Changing a nanobody one residue at a time against HypA

The starting design was a nanobody modelled against the hydrogenase maturation factor HypA from Alphaproteobacteria. Its CDR3 lay along a helical stretch of the target, while CDR2 spanned that stretch and a nearby strand. All structures and binding outcomes here are computer predictions, not measurements. Residues are numbered sequentially along each chain, not by an antibody scheme.

Target sequence: MHELALARSLTEMVDEYAAKRGVTQIKQVNIRLGTLSGMTRALHFCFGSASKGTSCEGALLNIIEIPITLYCRHCNDVKHPSGRYNFRCPDCGMPTPDLVTGRETELVSIELYGTNCLASEPSYTNY

Starting nanobody: QVQLQESGGGLVQAGGSLRLSCAASGRTSSIYVMGWFRQAPGKEREFVAAIQWFLDVTYDADSVKGRFAISRDNAKNTVYLQMNSLKPEDTAVYYCAASSGLSVRGFRRGPDYWGQGTQVTVSS

Modelled complex:
Amino acid sequence: MHELALARSLTEMVDEYAAKRGVTQIKQVNIRLGTLSGMTRALHFCFGSASKGTSCEGALLNIIEIPITLYCRHCNDVKHPSGRYNFRCPDCGMPTPDLVTGRETELVSIELYGTNCLASEPSYTNY
Amino acid sequence: QVQLQESGGGLVQAGGSLRLSCAASGRTSSIYVMGWFRQAPGKEREFVAAIQWFLDVTYDADSVKGRFAISRDNAKNTVYLQMNSLKPEDTAVYYCAASSGLSVRGFRRGPDYWGQGTQVTVSS
């Protein structure tokens, strides 16, 4: 996924949720991001631009990176590849096309600032 | 890589109810929005309802608000559209759709995956 497209998609999702809850400003967005794409740094830069004029403006984007892991059928076990684009088992050398982790794009939580509209609403930071 | 299969369409009298189901299969772990569109003959396809998977939040078109309810099962692979108080104007092909994007706004602009559609016909 292109990092600008992901940043826009993320800010839109948070902004439409904020509108539904009557929230005008978001404190922080926490996501899990698989490292296969290699986009963590670029996503941070893109988030600032994509968030302007939305409830996400000024919010922190916190990215929890998830490493690549592969299932090796010959070893019958989960393996950590020797490099991001090396899809061979580090122990037996056989091709290991079965990706287990590393493609994640998961919302973990949205941390809110209180508004008059949200005085009674729970914060997602407590889950 | 994601397949969507609708069911539950058919013929029903005005004022009646139907429940549509949509089962997703394939690489469903990257699907974050699922929902429904409909297309009546001679009209443009229109958004009906969607659910944002992470937030478990639903969005409905004004034309169906209070009459239709989108829901999902706990397994995360199936969505339902409960259609109550049906009117002849609800007659359309109903399409299940899904998006790998996170927002419902993006889903409404153009979902990534479509079902084959199921006919709903409401007789007066």
């Amino acid at each position: 996924m292109h990092e600008l497209a992901l940043a826009r998609s993320l800010t839109e999702m948070v902004d439409e949720y904020a509108a539904k809850r009557g929230v005008t400003q978001i404190k922080q967005v926490n996501i899990r991001l698989g490292t296969l794409s290699g986009m963590t740094r670029a996503l941070h830069f893109c988030f600032g631009s994509a968030s302007k004029g939305t409830s996400c403006e000024g919010a922190l984007l916190n990215i929890i990176e998830i490493p690549i892991t592969l299932y090796c059928r010959h070893c019958n076990d989960v393996k950590h590849p020797s490099g991001r684009y090396n899809f061979r088992c580090p122990d037996c050398g056989m091709p290991t096309p079965d990706l287990v982790t590393g493609r994640e794009t998961e919302l973990v939580s949205i941390e809110l600032y209180g508004t008059n509209c949200l005085a009674s609403e729970p914060s997602y930071t407590n889950y | 890589q994601v397949q969507l299969q609708e069911s539950g369409g058919g013929l029903v009298q005005a004022g009646g109810s139907l429940r549509l189901s949509c089962a997703a299969s394939g690489r469903t772990s990257s699907i974050y929005v699922m929902g429904w569109f409909r297309q009546a003959p001679g009209k443009e396809r229109e958004f009906v309802a969607a659910i944002q998977w992470f937030l478990d939040v639903t969005y409905d078109a004004d034309s169906v608000k209070g009459r239709f309810a989108i829901s999902r099962d706990n397994a995360k692979n199936t969505v339902y559209l409960q259609m109550n108080s049906l009117k002849p104007e609800d007659t359309a092909v109903y399409y299940c759709a899904a998006s790998s994007g996170l927002s419902v706004r993006g889903f409404r602009r153009g979902p990534d995956y479509w079902g084959q559609g199921t006919q709903v016909t409401v007789s007066s």

Binder L102, Q52 and L55 covered a largely hydrophobic patch made of target L10, M13, Y17 and L107. Beside it, binder R105 and R109 formed salt bridges with the acidic target residues E12, D15 and E16. Each variant made one change to the reference, the best design so far, which was initially this one.

L102V, in CDR3, was predicted to diminish binding sharply. The leucine had packed against target S9, L10 and M13, with a backbone hydrogen bond to S9, but the variant had no reliable placement on the target. Valine is shorter and branches next to the backbone, so it may fill this hydrophobic site poorly.

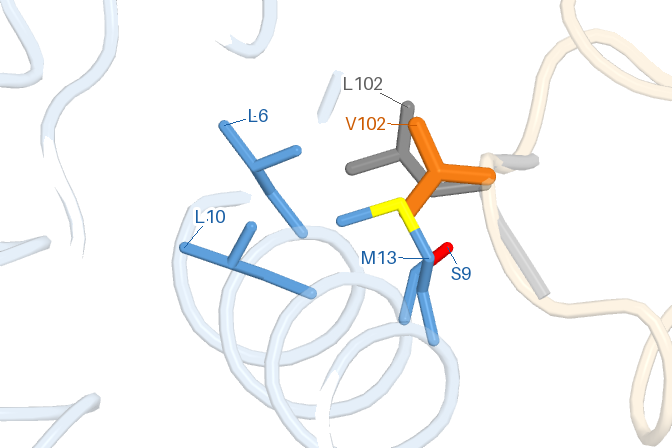
L102V overlaid on the reference pose near target L6, S9, L10 and M13, with the old side chain gray, the new one orange and target residues blue. The close-ups each come from a single predicted structure, whose polar contacts are dashed; some don't hold up in repeat predictions, and the text doesn't count them.

With S100R, also in CDR3, predicted affinity was essentially unchanged. Neither serine nor arginine made a lasting contact with the target, so the added charge apparently found no partner. Binder R105 gained packing against target E12, but the reference stayed as it was.

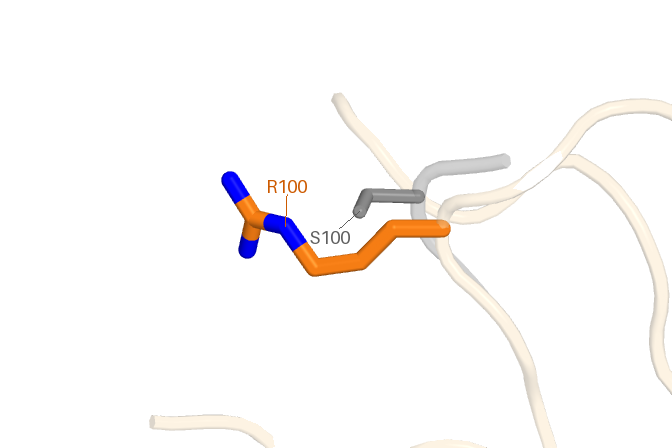
S100R, with no target residue close enough to be drawn.

S100F ranked far worse and could not be placed with confidence. Contacts do not explain this, since the serine had no steady ones to lose. A rigid aromatic ring might disturb the loop where a flexible arginine can bend away.

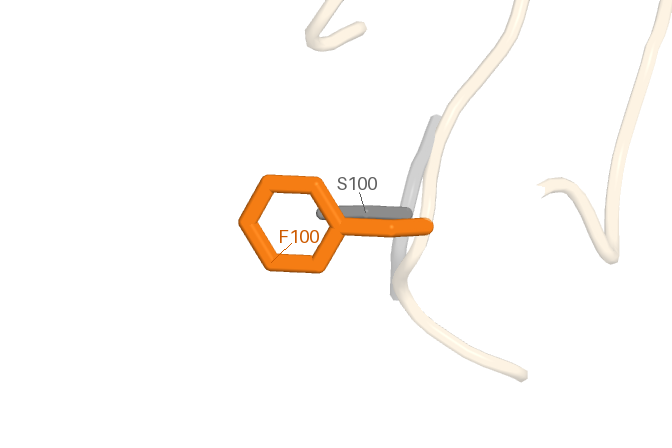
S100F, with no target residue within drawing range.

Predicted affinity fell steeply with S103A. This CDR3 serine had hydrogen-bonded to target E12 and packed against E12 and M13, whereas the variant gave no dependable pose. Alanine lacks only the hydroxyl, which suggests that this small polar group matters beside the glutamate.

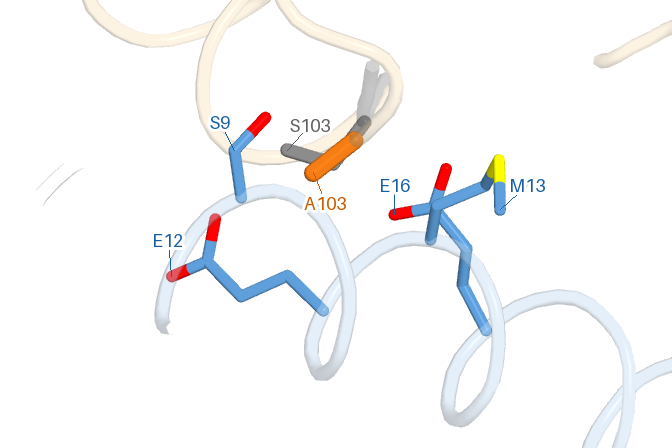
S103A overlaid on the reference pose, with target S9, E12, M13 and E16.

V104Y, the next position along CDR3, was predicted to bind much more weakly. The valine had hydrogen-bonded to target E16 through its backbone, and the variant's placement was uncertain. Tyrosine has the same backbone atoms, so its bulk may have kept the loop from presenting them.

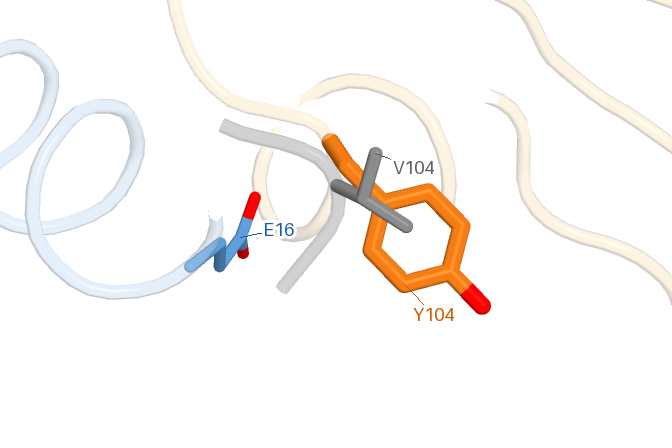
V104Y beside target E16.

In CDR2, Y59K brought a large decrease in predicted affinity. The tyrosine had packed against target E16 and K20, and no convincing pose emerged without it. Lysine could in principle pair with E16, but it gives up a flat packing surface and would bring a positive charge near K20.

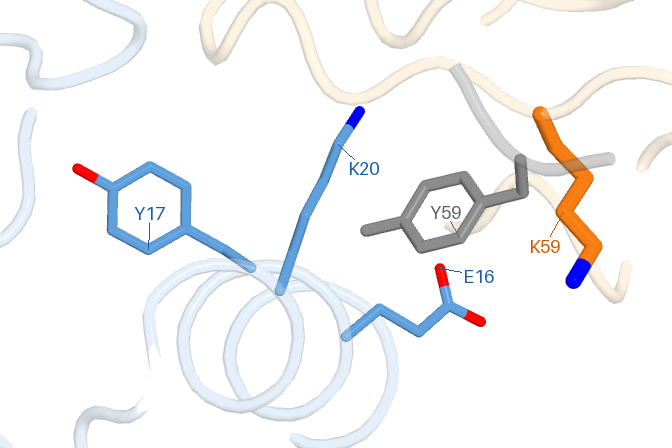
Y59K with target E16, Y17 and K20.

V57S was predicted to boost binding and became the reference. The CDR2 valine had packed against target Y17 and K20, while serine kept only Y17. Lost packing does not explain a gain, though a small polar side chain may be more comfortable than a hydrophobic one beside the charged lysine.

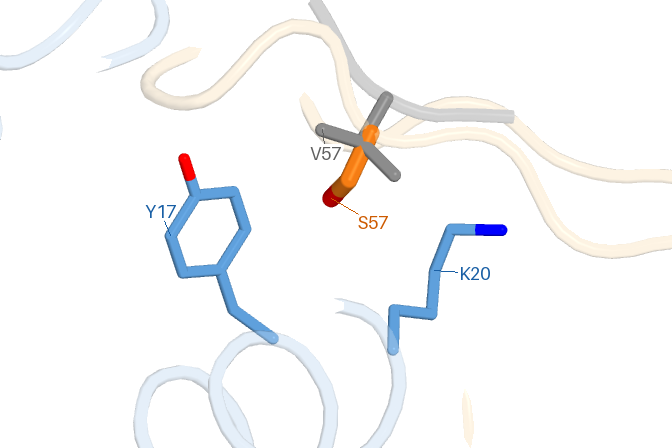
V57S with target Y17 and K20.

D56P ranked far worse than this new reference, which carried V57S. The CDR2 aspartate had only grazed target S120, whereas the proline packed against target L6 and T105 in a different binding pose. Proline restricts the backbone and may have reshaped the loop, so these contacts came at the expense of the earlier arrangement.

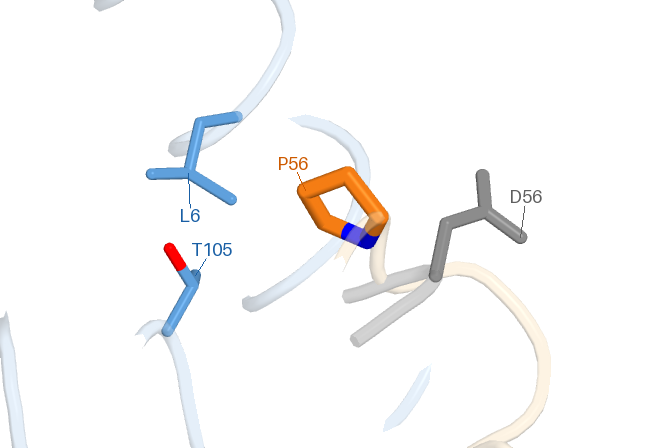
D56P with target L6 and T105, the reference binder overlaid on the variant's pose.

For V104Q, predicted affinity dropped heavily. The valine's backbone hydrogen bond to target E16 gave way to a complex with no trustworthy pose. Glutamine and tyrosine are both longer and more polar than valine, so a compact hydrophobic residue may be what holds this part of CDR3 in shape.

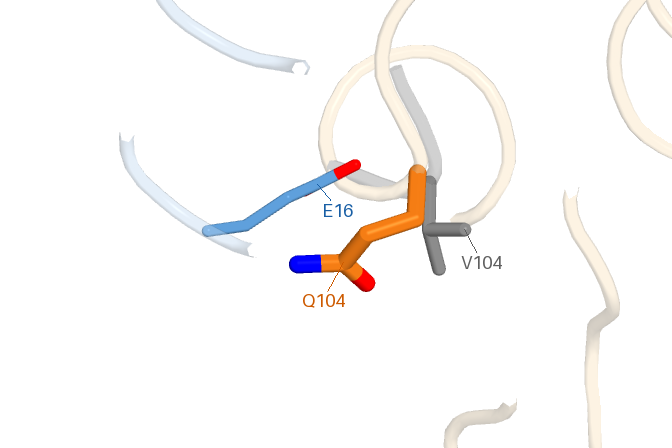
V104Q overlaid on the reference pose beside target E16.

Y59N was predicted to weaken binding greatly. Tyrosine's packing against target E16 and K20 was lost, and the asparagine hydrogen-bonded to target E106 in another pose. Since a neutral replacement also fared badly, the missing ring explains both this and Y59K better than charge repulsion alone.

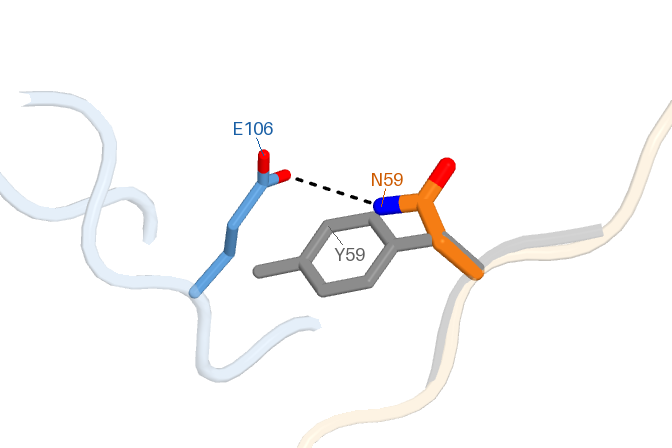
Y59N with target E106, the reference binder overlaid on the variant's pose.

L102I ranked far below the reference. Leucine's fit against target S9, L10 and M13 was again replaced by an uncertain placement. Isoleucine matches leucine in size and is just as hydrophobic, so the likely problem is shape: like valine, it branches right beside the backbone.

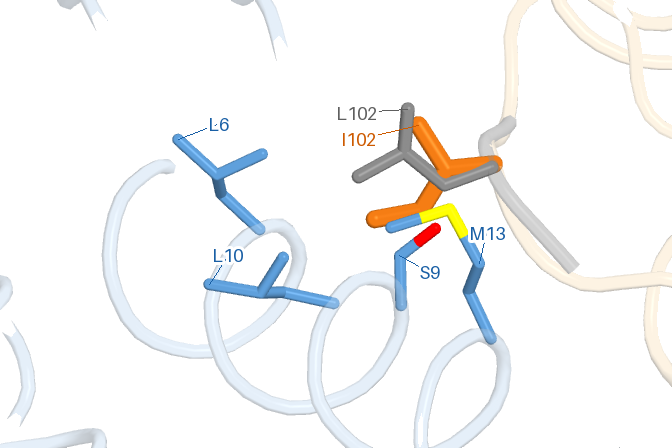
L102I overlaid on the reference pose, with target L6, S9, L10 and M13.

Predicted affinity decreased sharply with Q52W. The CDR2 glutamine had rested against target M13, and the variant could not be positioned reliably. Aromatic rings often pack well on methionine, but binder L102 and S103 already touched this one, perhaps leaving no room for tryptophan.

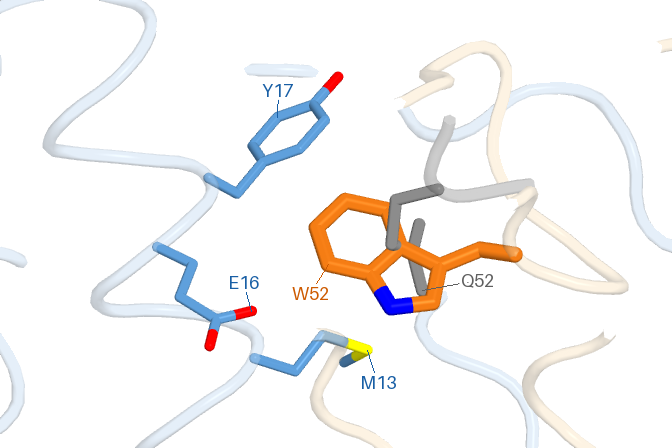
Q52W with target M13, E16 and Y17.

Y32V, in CDR1, was also predicted to bind far more weakly. The tyrosine had hydrogen-bonded to the backbone of target T105, and the variant lacked a well-defined pose. Valine has neither the reach nor the hydroxyl, so it probably removed an anchor to the strand.

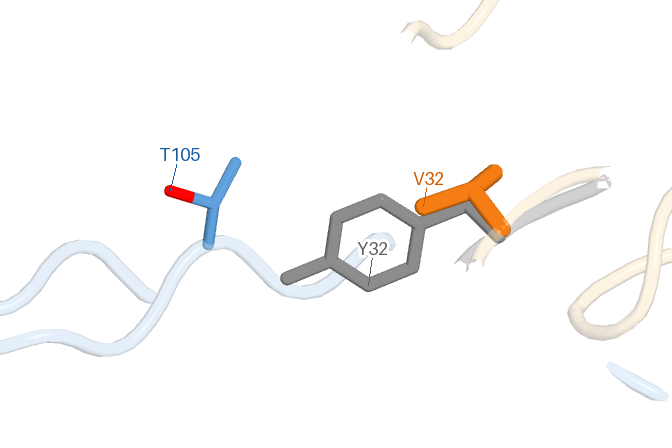
Y32V overlaid on the reference pose beside target T105.

With L102F, predicted affinity rose, and the reference now carried V57S/L102F. Phenylalanine kept leucine's packing against target S9, L10 and M13 and its backbone hydrogen bond to S9, and also reached target L6, T105 and L107. Like leucine, it branches farther from the backbone, and its larger ring appears to fill the space between helix and strand.

The pose shifted as well. Binder Y32 moved its hydrogen bond from the backbone of target T105 to that of L107, against which it now packed. Binder F54 traded target E106 for V108, and binder L55 let go of target L107. The gain may therefore reflect this resettling as well as the ring itself.

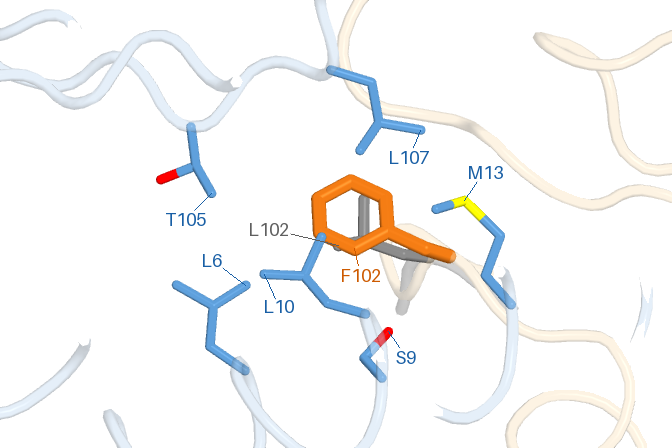
L102F with target L6, S9, L10, M13, T105 and L107.

G101D, in CDR3, ranked worse than the updated reference. Glycine had scarcely met target S9, while aspartate hydrogen-bonded to it, with a shift in pose. The new negative charge also lay near target E12, and that repulsion, or the loss of glycine's flexibility, plausibly outweighed the bond.

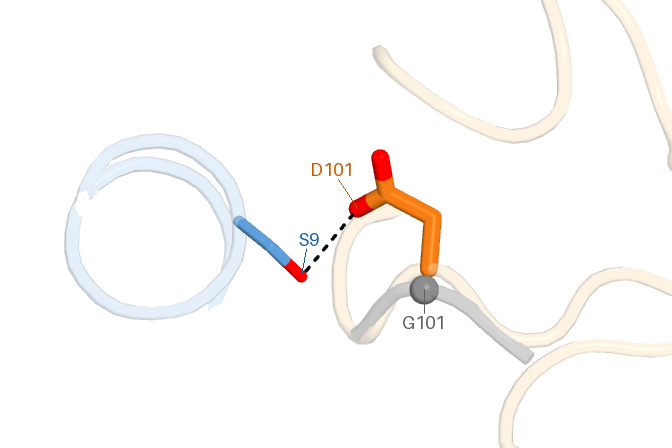
G101D beside target S9.

R105Y was predicted to diminish binding severely. This CDR3 arginine had formed salt bridges with target D15 and E16, packed against E12 and E16, and hydrogen-bonded to E16 through its backbone. The variant had no credible pose, probably because neutral tyrosine cannot complement the acidic cluster.

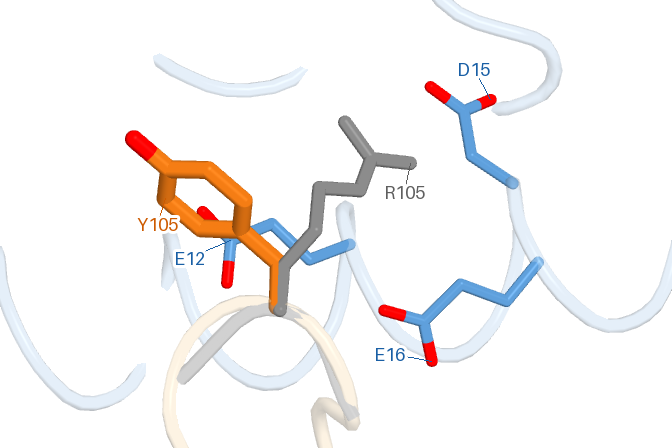
R105Y overlaid on the reference pose, with target E12, D15 and E16.

Y59F left predicted affinity about level and was not carried forward. Phenylalanine packed against target E16 and K20 just as tyrosine had. Taken with the lysine and asparagine variants, this suggests that the ring does the work and the hydroxyl is dispensable.

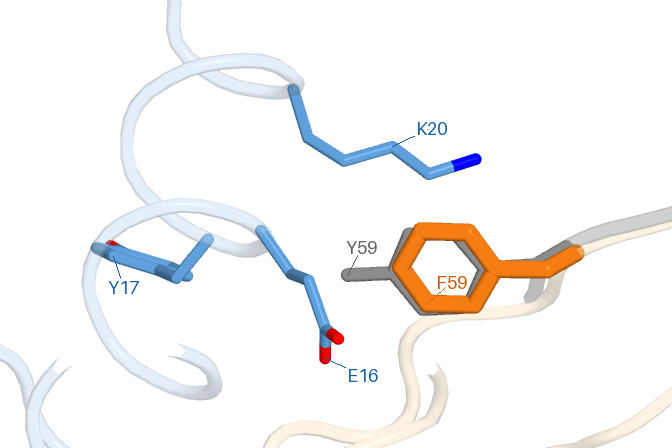
Y59F with target E16, Y17 and K20.

W53N, in CDR2, ranked about the same as the reference, which was kept. Tryptophan had packed against N126 near the target's C-terminus, whereas asparagine made no persistent contact. That contact with a loop evidently contributed little to the prediction.

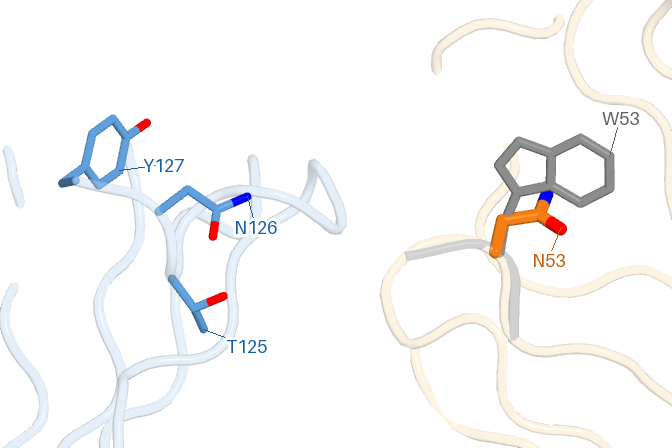
W53N with target T125, N126 and Y127.

The best design overall was V57S/L102F. It had a confidently modelled interface and was predicted to bind far more tightly than the starting nanobody.

Final nanobody: QVQLQESGGGLVQAGGSLRLSCAASGRTSSIYVMGWFRQAPGKEREFVAAIQWFLDSTYDADSVKGRFAISRDNAKNTVYLQMNSLKPEDTAVYYCAASSGFSVRGFRRGPDYWGQGTQVTVSS

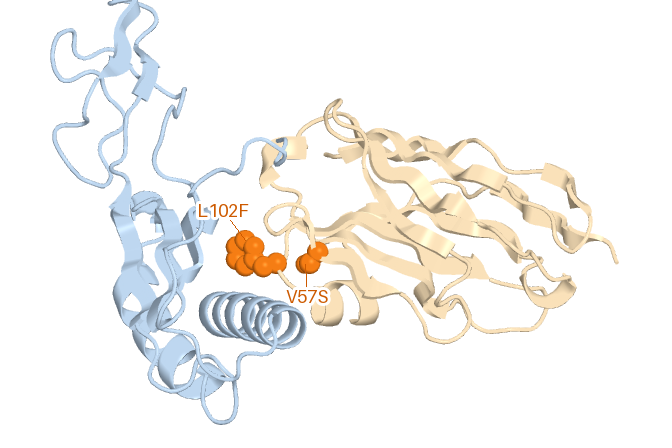
The whole final complex, with the target pale blue, the binder pale orange and the side chains changed from the start as orange spheres.

Against this target, the predictions favor filling the hydrophobic patch between helix and strand while matching the acidic surface beside it. Binder position 102 did best with phenylalanine, spanning target L6, L10, M13 and L107, with binder F54 and L55 covering neighboring hydrophobic residues. The acidic side favors a hydroxyl at binder 103 for target E12 and arginine at binder 105 for target D15 and E16, with binder R109 adding a salt bridge that was never varied. Elsewhere on the binder, the predictions favor tyrosine at 32 to reach the strand backbone, an aromatic ring at 59, compact valine at 104, and serine over valine at 57.

The changes to avoid, by the same predictions, are valine or isoleucine at binder 102, bulky rings at 52 and 100, longer polar side chains at 104, proline at 56, and a negative charge at 101 near target E12. Arginine at binder 100 and asparagine at 53 were tolerated but offered no predicted gain.